The binder covers a surface of a Lachnospiraceae phage integrase family protein where helices meet loops, and where hydrophobic side chains lie among charged ones. It is a helical minibinder of 91 residues.

Target sequence: MEDEIPLVINYLRENPSLFNYGILFTFQTGLRVGELSALKPSDKHGRIIKVRRIEDKYRNENGKWVITIKEHSKTDAGNRDLILPSSACDTFEEIMKLRQDGEFLFEQNGKRIRGNAFNKHLSRICEKLDIPHRTMHKIRKTYGTTLIDNHVDERFITEQMGHADISTTKKLYYFSNKTRKAKEEQIEQAVYF

Starting binder sequence: MKEYSRAELELFFKEFADRYAQRLIDEYGLSQSDKKRLMSYVLLYQDDLIDQLARYVERLGPDEGINAFVDDIWGSDEIDKDDILRRIRNN

In silico complex, binder last:
Amino acid sequence: MEDEIPLVINYLRENPSLFNYGILFTFQTGLRVGELSALKPSDKHGRIIKVRRIEDKYRNENGKWVITIKEHSKTDAGNRDLILPSSACDTFEEIMKLRQDGEFLFEQNGKRIRGNAFNKHLSRICEKLDIPHRTMHKIRKTYGTTLIDNHVDERFITEQMGHADISTTKKLYYFSNKTRKAKEEQIEQAVYF
Amino acid sequence: MKEYSRAELELFFKEFADRYAQRLIDEYGLSQSDKKRLMSYVLLYQDDLIDQLARYVERLGPDEGINAFVDDIWGSDEIDKDDILRRIRNN
């Protein structure tokens, strides 16, 4: 993956589309693919994107697969304000120029683009570039390893990734503007893509 | 048999990551000063592994379940040890 990251990033930037910018945004944010698929235009607030919902796939009582949007509960670690690098803000602006009017940020033919569609699209990119198959989940891991490699604080990484922490009240410690600026600087310095 | 909340399972996963990271230190002669970063790399696997961990702790209890899970994951390719080791040695 690391030797191939510049190749994939260059391809995504050189070939503007909702799918490609969605994948690029995942590199820049570490979102779960279900969270990406469930984004709304109104979720972005300056250098923050509010992660409030996720695409959920489950088997119903009849054994049939159902896909729906599940709201993150207030106590869910997935319910978070994700701090963006400036590059993610730029990507979001490009998405806003390309998107159709609709409830969700990523729509095609009047329908929300599902998480699996992002994975299928990424698979085709890997095939075109003649590189090993990768998933959106592996891109999210690349975001995580990039933060760790660049010595971002462990608890901050946990918050960005939407993982539970033993102290659920530590979110209050990161709401200050001074703390916000330090977080913005760490993300900006760590995320080179 | 006891069922655990998602929040409890995530705490158990953090304990799994601690023990797994310690085993990386012990087996590969790494420094204890790398422990937190090793744990951070292992924690990136939470979404992949937490449902499996749940079955171990529900069957065996937290301590024995976590230890058994460390052993099983250590012997598998679920966690990319070589990638983690490379990152620690390069940083």

At the start, binder helix 2 lies along the target from H137 to H151, helix 1 reaches the target loop carrying A164 and I166, and helix 4 adds salt bridges. Each variant is compared with the parent sequence, the best design so far. All structures and binding outcomes here are computational estimates, and none has been measured.

## Variant 1

Combining L11->R and A21->V in helix 1 with Y45->R in helix 2 gives a large predicted loss. In the parent, L11 rests on target I166, Y45 grazes target K141, and A21 has no steady contact. The variant cannot be placed reliably, so its contacts are unknown. Arginine may be unwelcome beside hydrophobic I166 or positive K141, but no swap can be singled out.

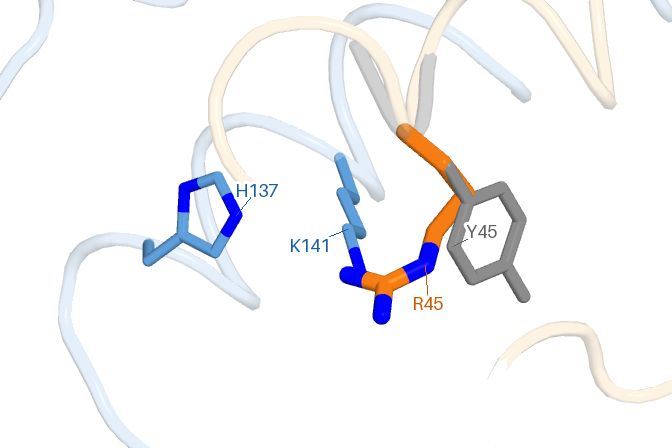
Y45->R near target H137 and K141, with the variant laid onto the parent's pose, the old side chain gray, the new one orange and target residues blue. These views use one predicted model apiece and draw its polar contacts as dashes; some don't hold up in repeat predictions, and the text doesn't count them.

## Variant 2

With E10->Q, S40->L and I73->M, the design is predicted to bind better. On helix 2, serine touched only target I148, whereas leucine also reaches E154 and I157, plausibly burying more hydrophobic surface. Binder position 10 gives up its hydrogen bond to the target's A164 backbone, and position 73 in helix 3 stays off the interface. Elsewhere, binder E8 gains a hydrogen bond to target Y174. The three swaps share the credit and enter the parent sequence.

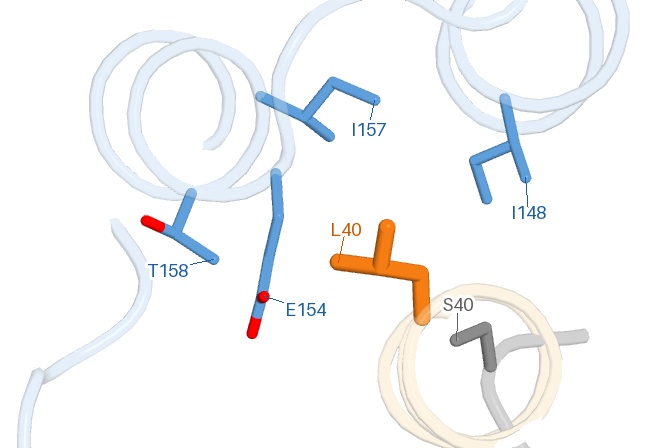
S40->L beside target I148, E154, I157 and T158.

## Variant 3

The modelled interface deteriorates with E8->D, L40->Y and L43->V. On helix 1, D8 keeps target Y174 and adds a salt bridge to K170, while V43 on helix 2 still meets target H163. Binder Y40, however, loses target I157. A bulky ring may fit here less well than leucine, though the other swaps could contribute.

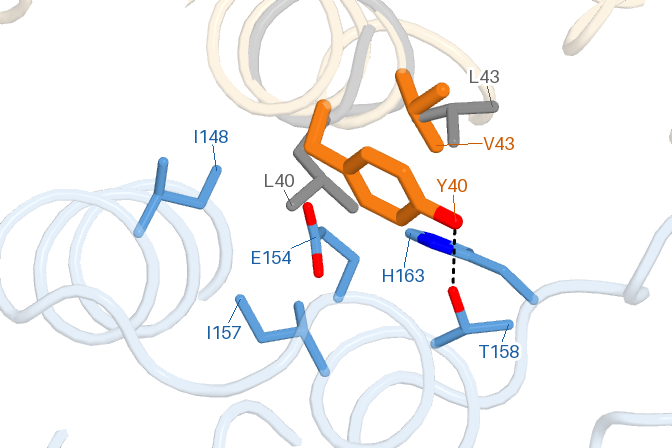
L40->Y and L43->V with target I148, E154, I157 and H163.

## Variant 4

D48->E in helix 2 leaves predicted binding about the same. Either acid hydrogen-bonds to target H137 and forms a salt bridge with K141, suggesting that the site tolerates extra length when the charge is kept. The parent retains D48.

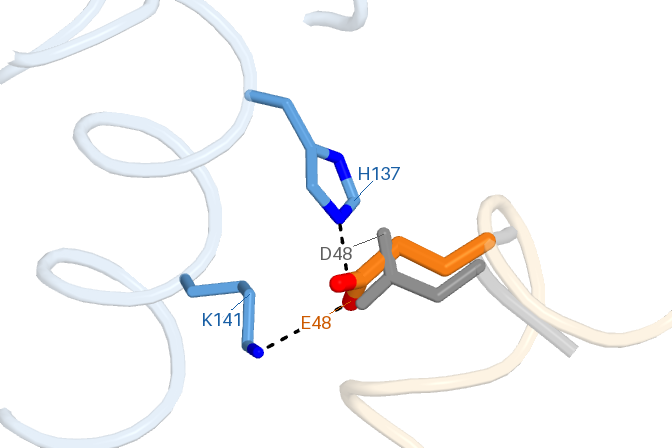
D48->E beside target H137 and K141.

## Variant 5

Together, K14->A, K36->P and L40->Y bring a predicted loss. The pose shifts: position 14 on helix 1 trades a salt bridge with target D165 for contact with Y173, and binder position 36 lets go of target E154. Proline, lacking a backbone NH, may disturb helix 2. Binder Y40 keeps target I157 this time, so losing that contact cannot explain both tyrosine-containing variants.

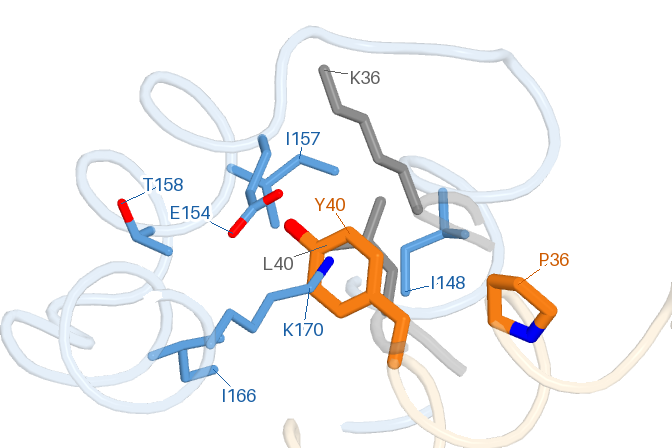
L40->Y and K36->P with target I148, E154, I157 and I166.

## Variant 6

The single swap R87->T in helix 4 is predicted to make binding far worse. Arginine formed salt bridges with target E2 and D149 and lay against T145. Threonine holds none of these, and the binder adopts a different pose. The long, positive side chain probably helps fix the binder's orientation.

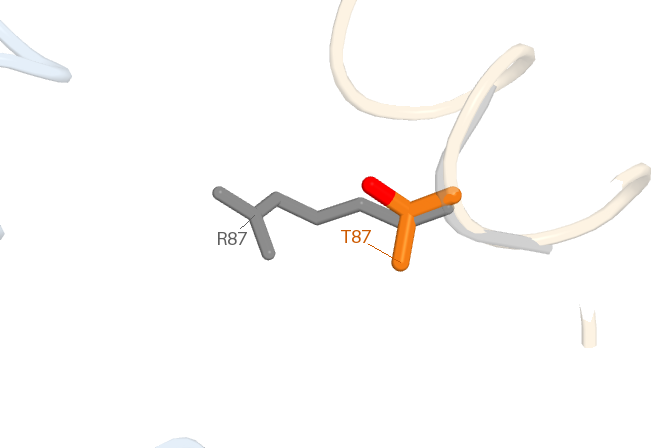
R87->T, with the parent laid onto the new pose and no target residue close enough to draw.

## Variant 7

D34->R in helix 2 is essentially neutral in the model. Neither side chain makes lasting contact with the target, which may be why reversing the charge matters so little. D34 stays.

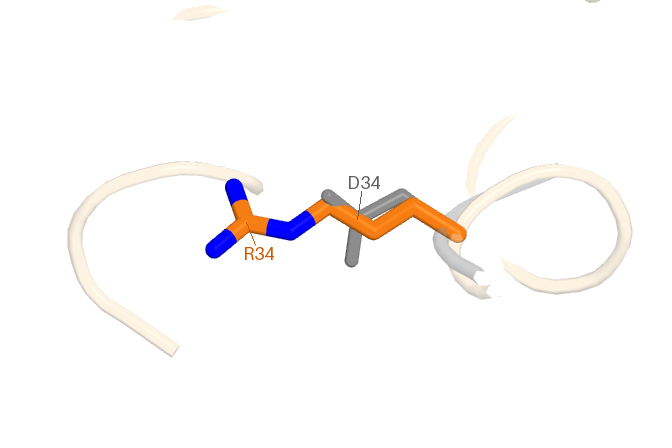
D34->R, with no target residue near enough to show.

## Variant 8

The modelled interface improves with F12->L, Y45->F and W74->F. Binder F45 settles against target K141, which tyrosine only brushed, and lysine's hydrocarbon stem is a reasonable partner for the ring. Yet L12 on helix 1 loses phenylalanine's contacts with target Y174 and F175, binder E8 also releases Y174, and position 74 in helix 3 remains off the interface. These contacts do not readily explain the gain. All three swaps are carried forward.

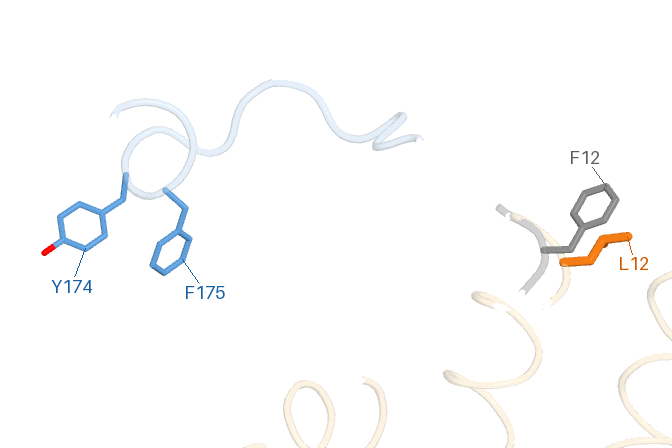
F12->L near target Y174 and F175.

## Variant 9

Predicted binding holds steady with A7->Q in helix 1. Alanine had no stable partner, and glutamine only skims target T75, apparently too lightly to matter. The parent keeps A7.

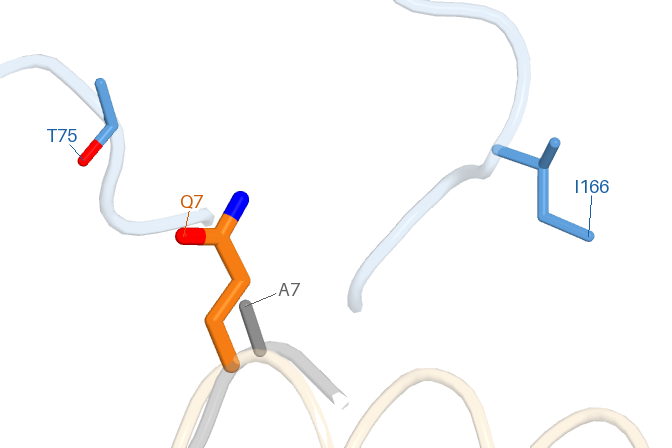
A7->Q with target T75 and I166.

## Variant 10

K14->V alone yields a large predicted gain. Lysine's salt bridge with target D165 gives way to valine packing against A164 and I166. The pose shifts, bringing binder A7 onto target T75 and letting binder Q10 hydrogen-bond to target D76 and the A77 backbone. Exposed salt bridges often contribute little because water competes for both charges, and a compact side chain may seat helix 1 more snugly against the loops. V14 joins the parent sequence.

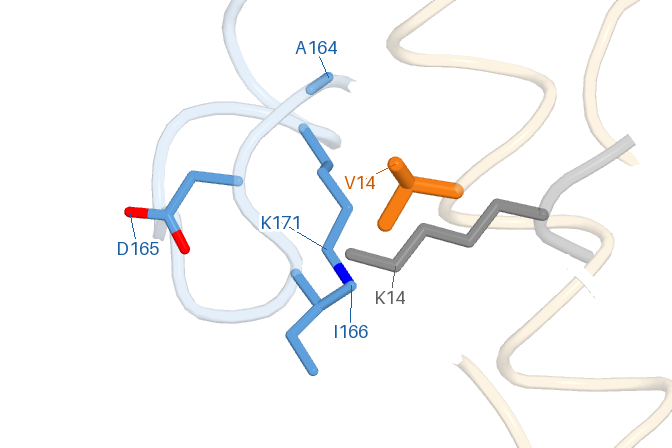
K14->V beside target A164, D165 and I166.

## Variant 11

A design carrying L11->V, V14->W and Q46->H is predicted to bind far worse. Binder W14 leaves target I166 and lies against T158, A164 and D165. Binder V11 and H46 make firmer contacts than their predecessors, with target I166 and H163 respectively, but the pose shifts and the links to target T75 and the A77 backbone disappear. Tryptophan may be too large for valine's seat, although its effect is not isolated.

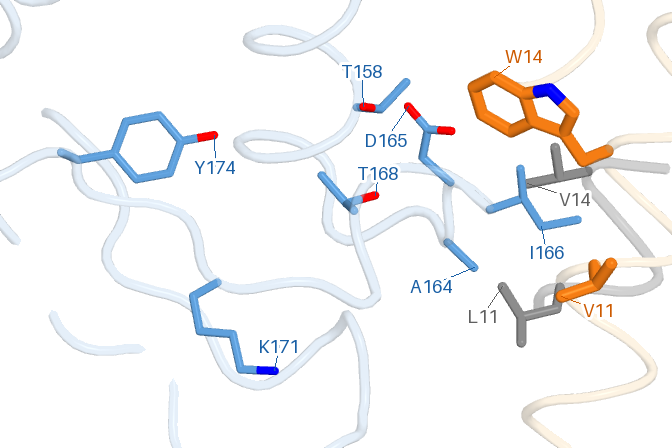
V14->W and L11->V with target T158, A164, D165 and I166.

## Variant 12

V14->D, R37->Q and L43->K produce a large predicted loss. Binder D14 gains a hydrogen bond to the target's I166 backbone but puts a negative charge beside D165. On helix 2, position 37 moves from target H151 to I148, and K43 keeps target H163 while bonding to the A164 backbone. Binder K36 and M39 both lose target I166. Repulsion and lost packing plausibly outweigh the new hydrogen bonds, though the swaps cannot be separated.

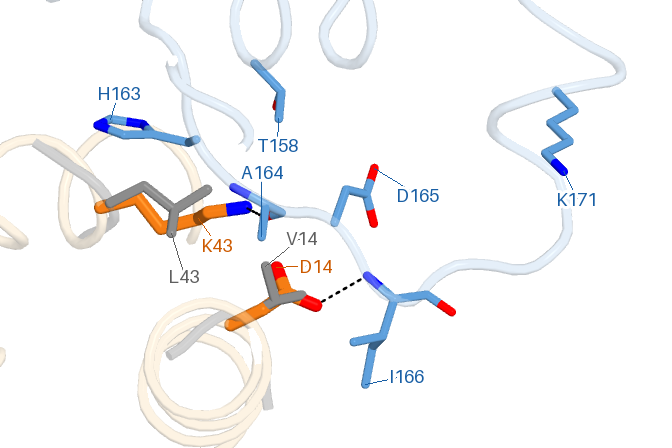
V14->D and L43->K near target H163, A164, D165 and I166.

## Variant 13

P62->M in helix 3 makes no appreciable difference to predicted binding. Proline only grazed target F175 and methionine finds no steady partner, as expected for a peripheral position. P62 is retained.

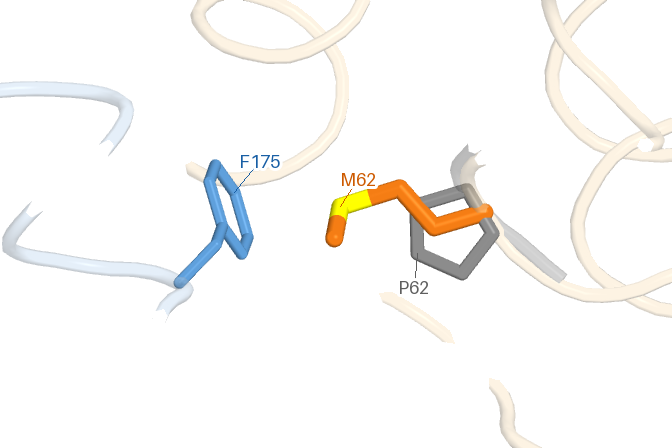
P62->M near target F175.

## Variant 14

With L44->W in helix 2, the modelled interface deteriorates sharply. Leucine nestles against target G144, T145 and I148, where glycine's lack of a side chain lets it approach the helix closely. No reliable pose emerges with tryptophan, suggesting that its rings overfill this space.

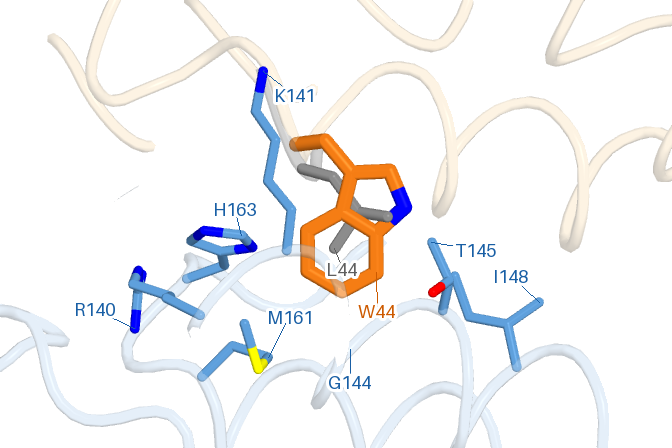
L44->W with target K141, G144, T145, I148 and M161.

## Variant 15

V14->T, D18->N and L44->I leave predicted binding roughly level. Binder T14, similar in shape to valine, keeps target I166 and hydrogen-bonds to the A164 backbone. Binder I44 keeps target G144 and I148 while exchanging T145 for K141, and position 18 on helix 1 remains out of contact. Preserving size seems to preserve the fit. The parent sequence is unchanged.

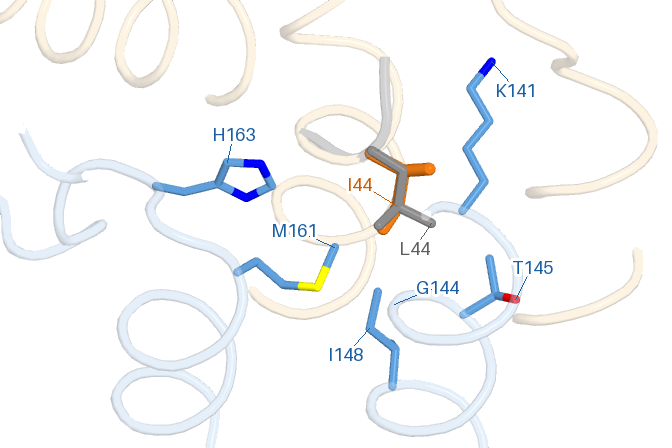
L44->I with target K141, G144, T145 and I148.

## The resulting design

The best design is variant 10, which carries E10->Q, F12->L, K14->V, S40->L, Y45->F, I73->M and W74->F. It is predicted to bind far better than the start, and its interface is modelled with confidence.

Final binder sequence: MKEYSRAELQLLFVEFADRYAQRLIDEYGLSQSDKKRLMLYVLLFQDDLIDQLARYVERLGPDEGINAFVDDMFGSDEIDKDDILRRIRNN

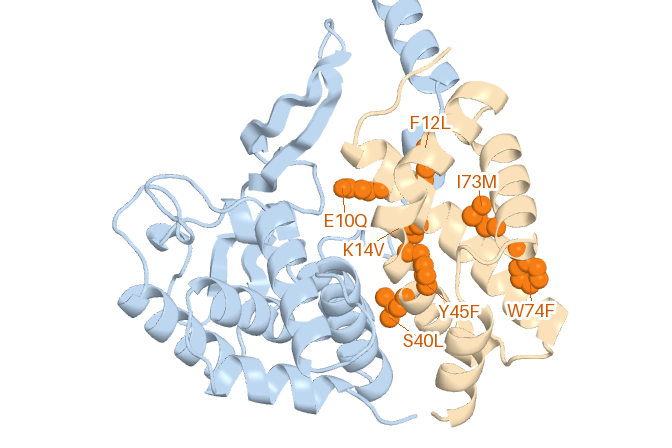
The whole final complex, with the target pale blue, the binder pale orange and side chains that differ from the start as orange spheres.

## What this target wants

The predictions favor medium-sized aliphatic side chains on binder helix 2: leucine at 40 against target I148, E154, I157 and I166, and leucine or isoleucine at 44 over target G144. On helix 1, they favor a small, branched, uncharged residue at 14 against target A164 and I166. Valine there gives the clearest predicted gain, and threonine appears tolerated.

Polar contacts surround this packing. The models favor keeping binder R87 opposite target D149, and accept either acid at binder position 48 for target H137 and K141. Binder D47 pairs with target R32 and R140, binder Y41 with target D149, and binder Q10 with target D76 and A77, though none of these three is tested alone.

The predictions argue most directly against tryptophan at binder position 44, threonine at 87 and lysine at 14. With less certainty, because other swaps came along, they also disfavor tryptophan or aspartate at 14, tyrosine at 40, proline at 36, and arginine at 11 or 45.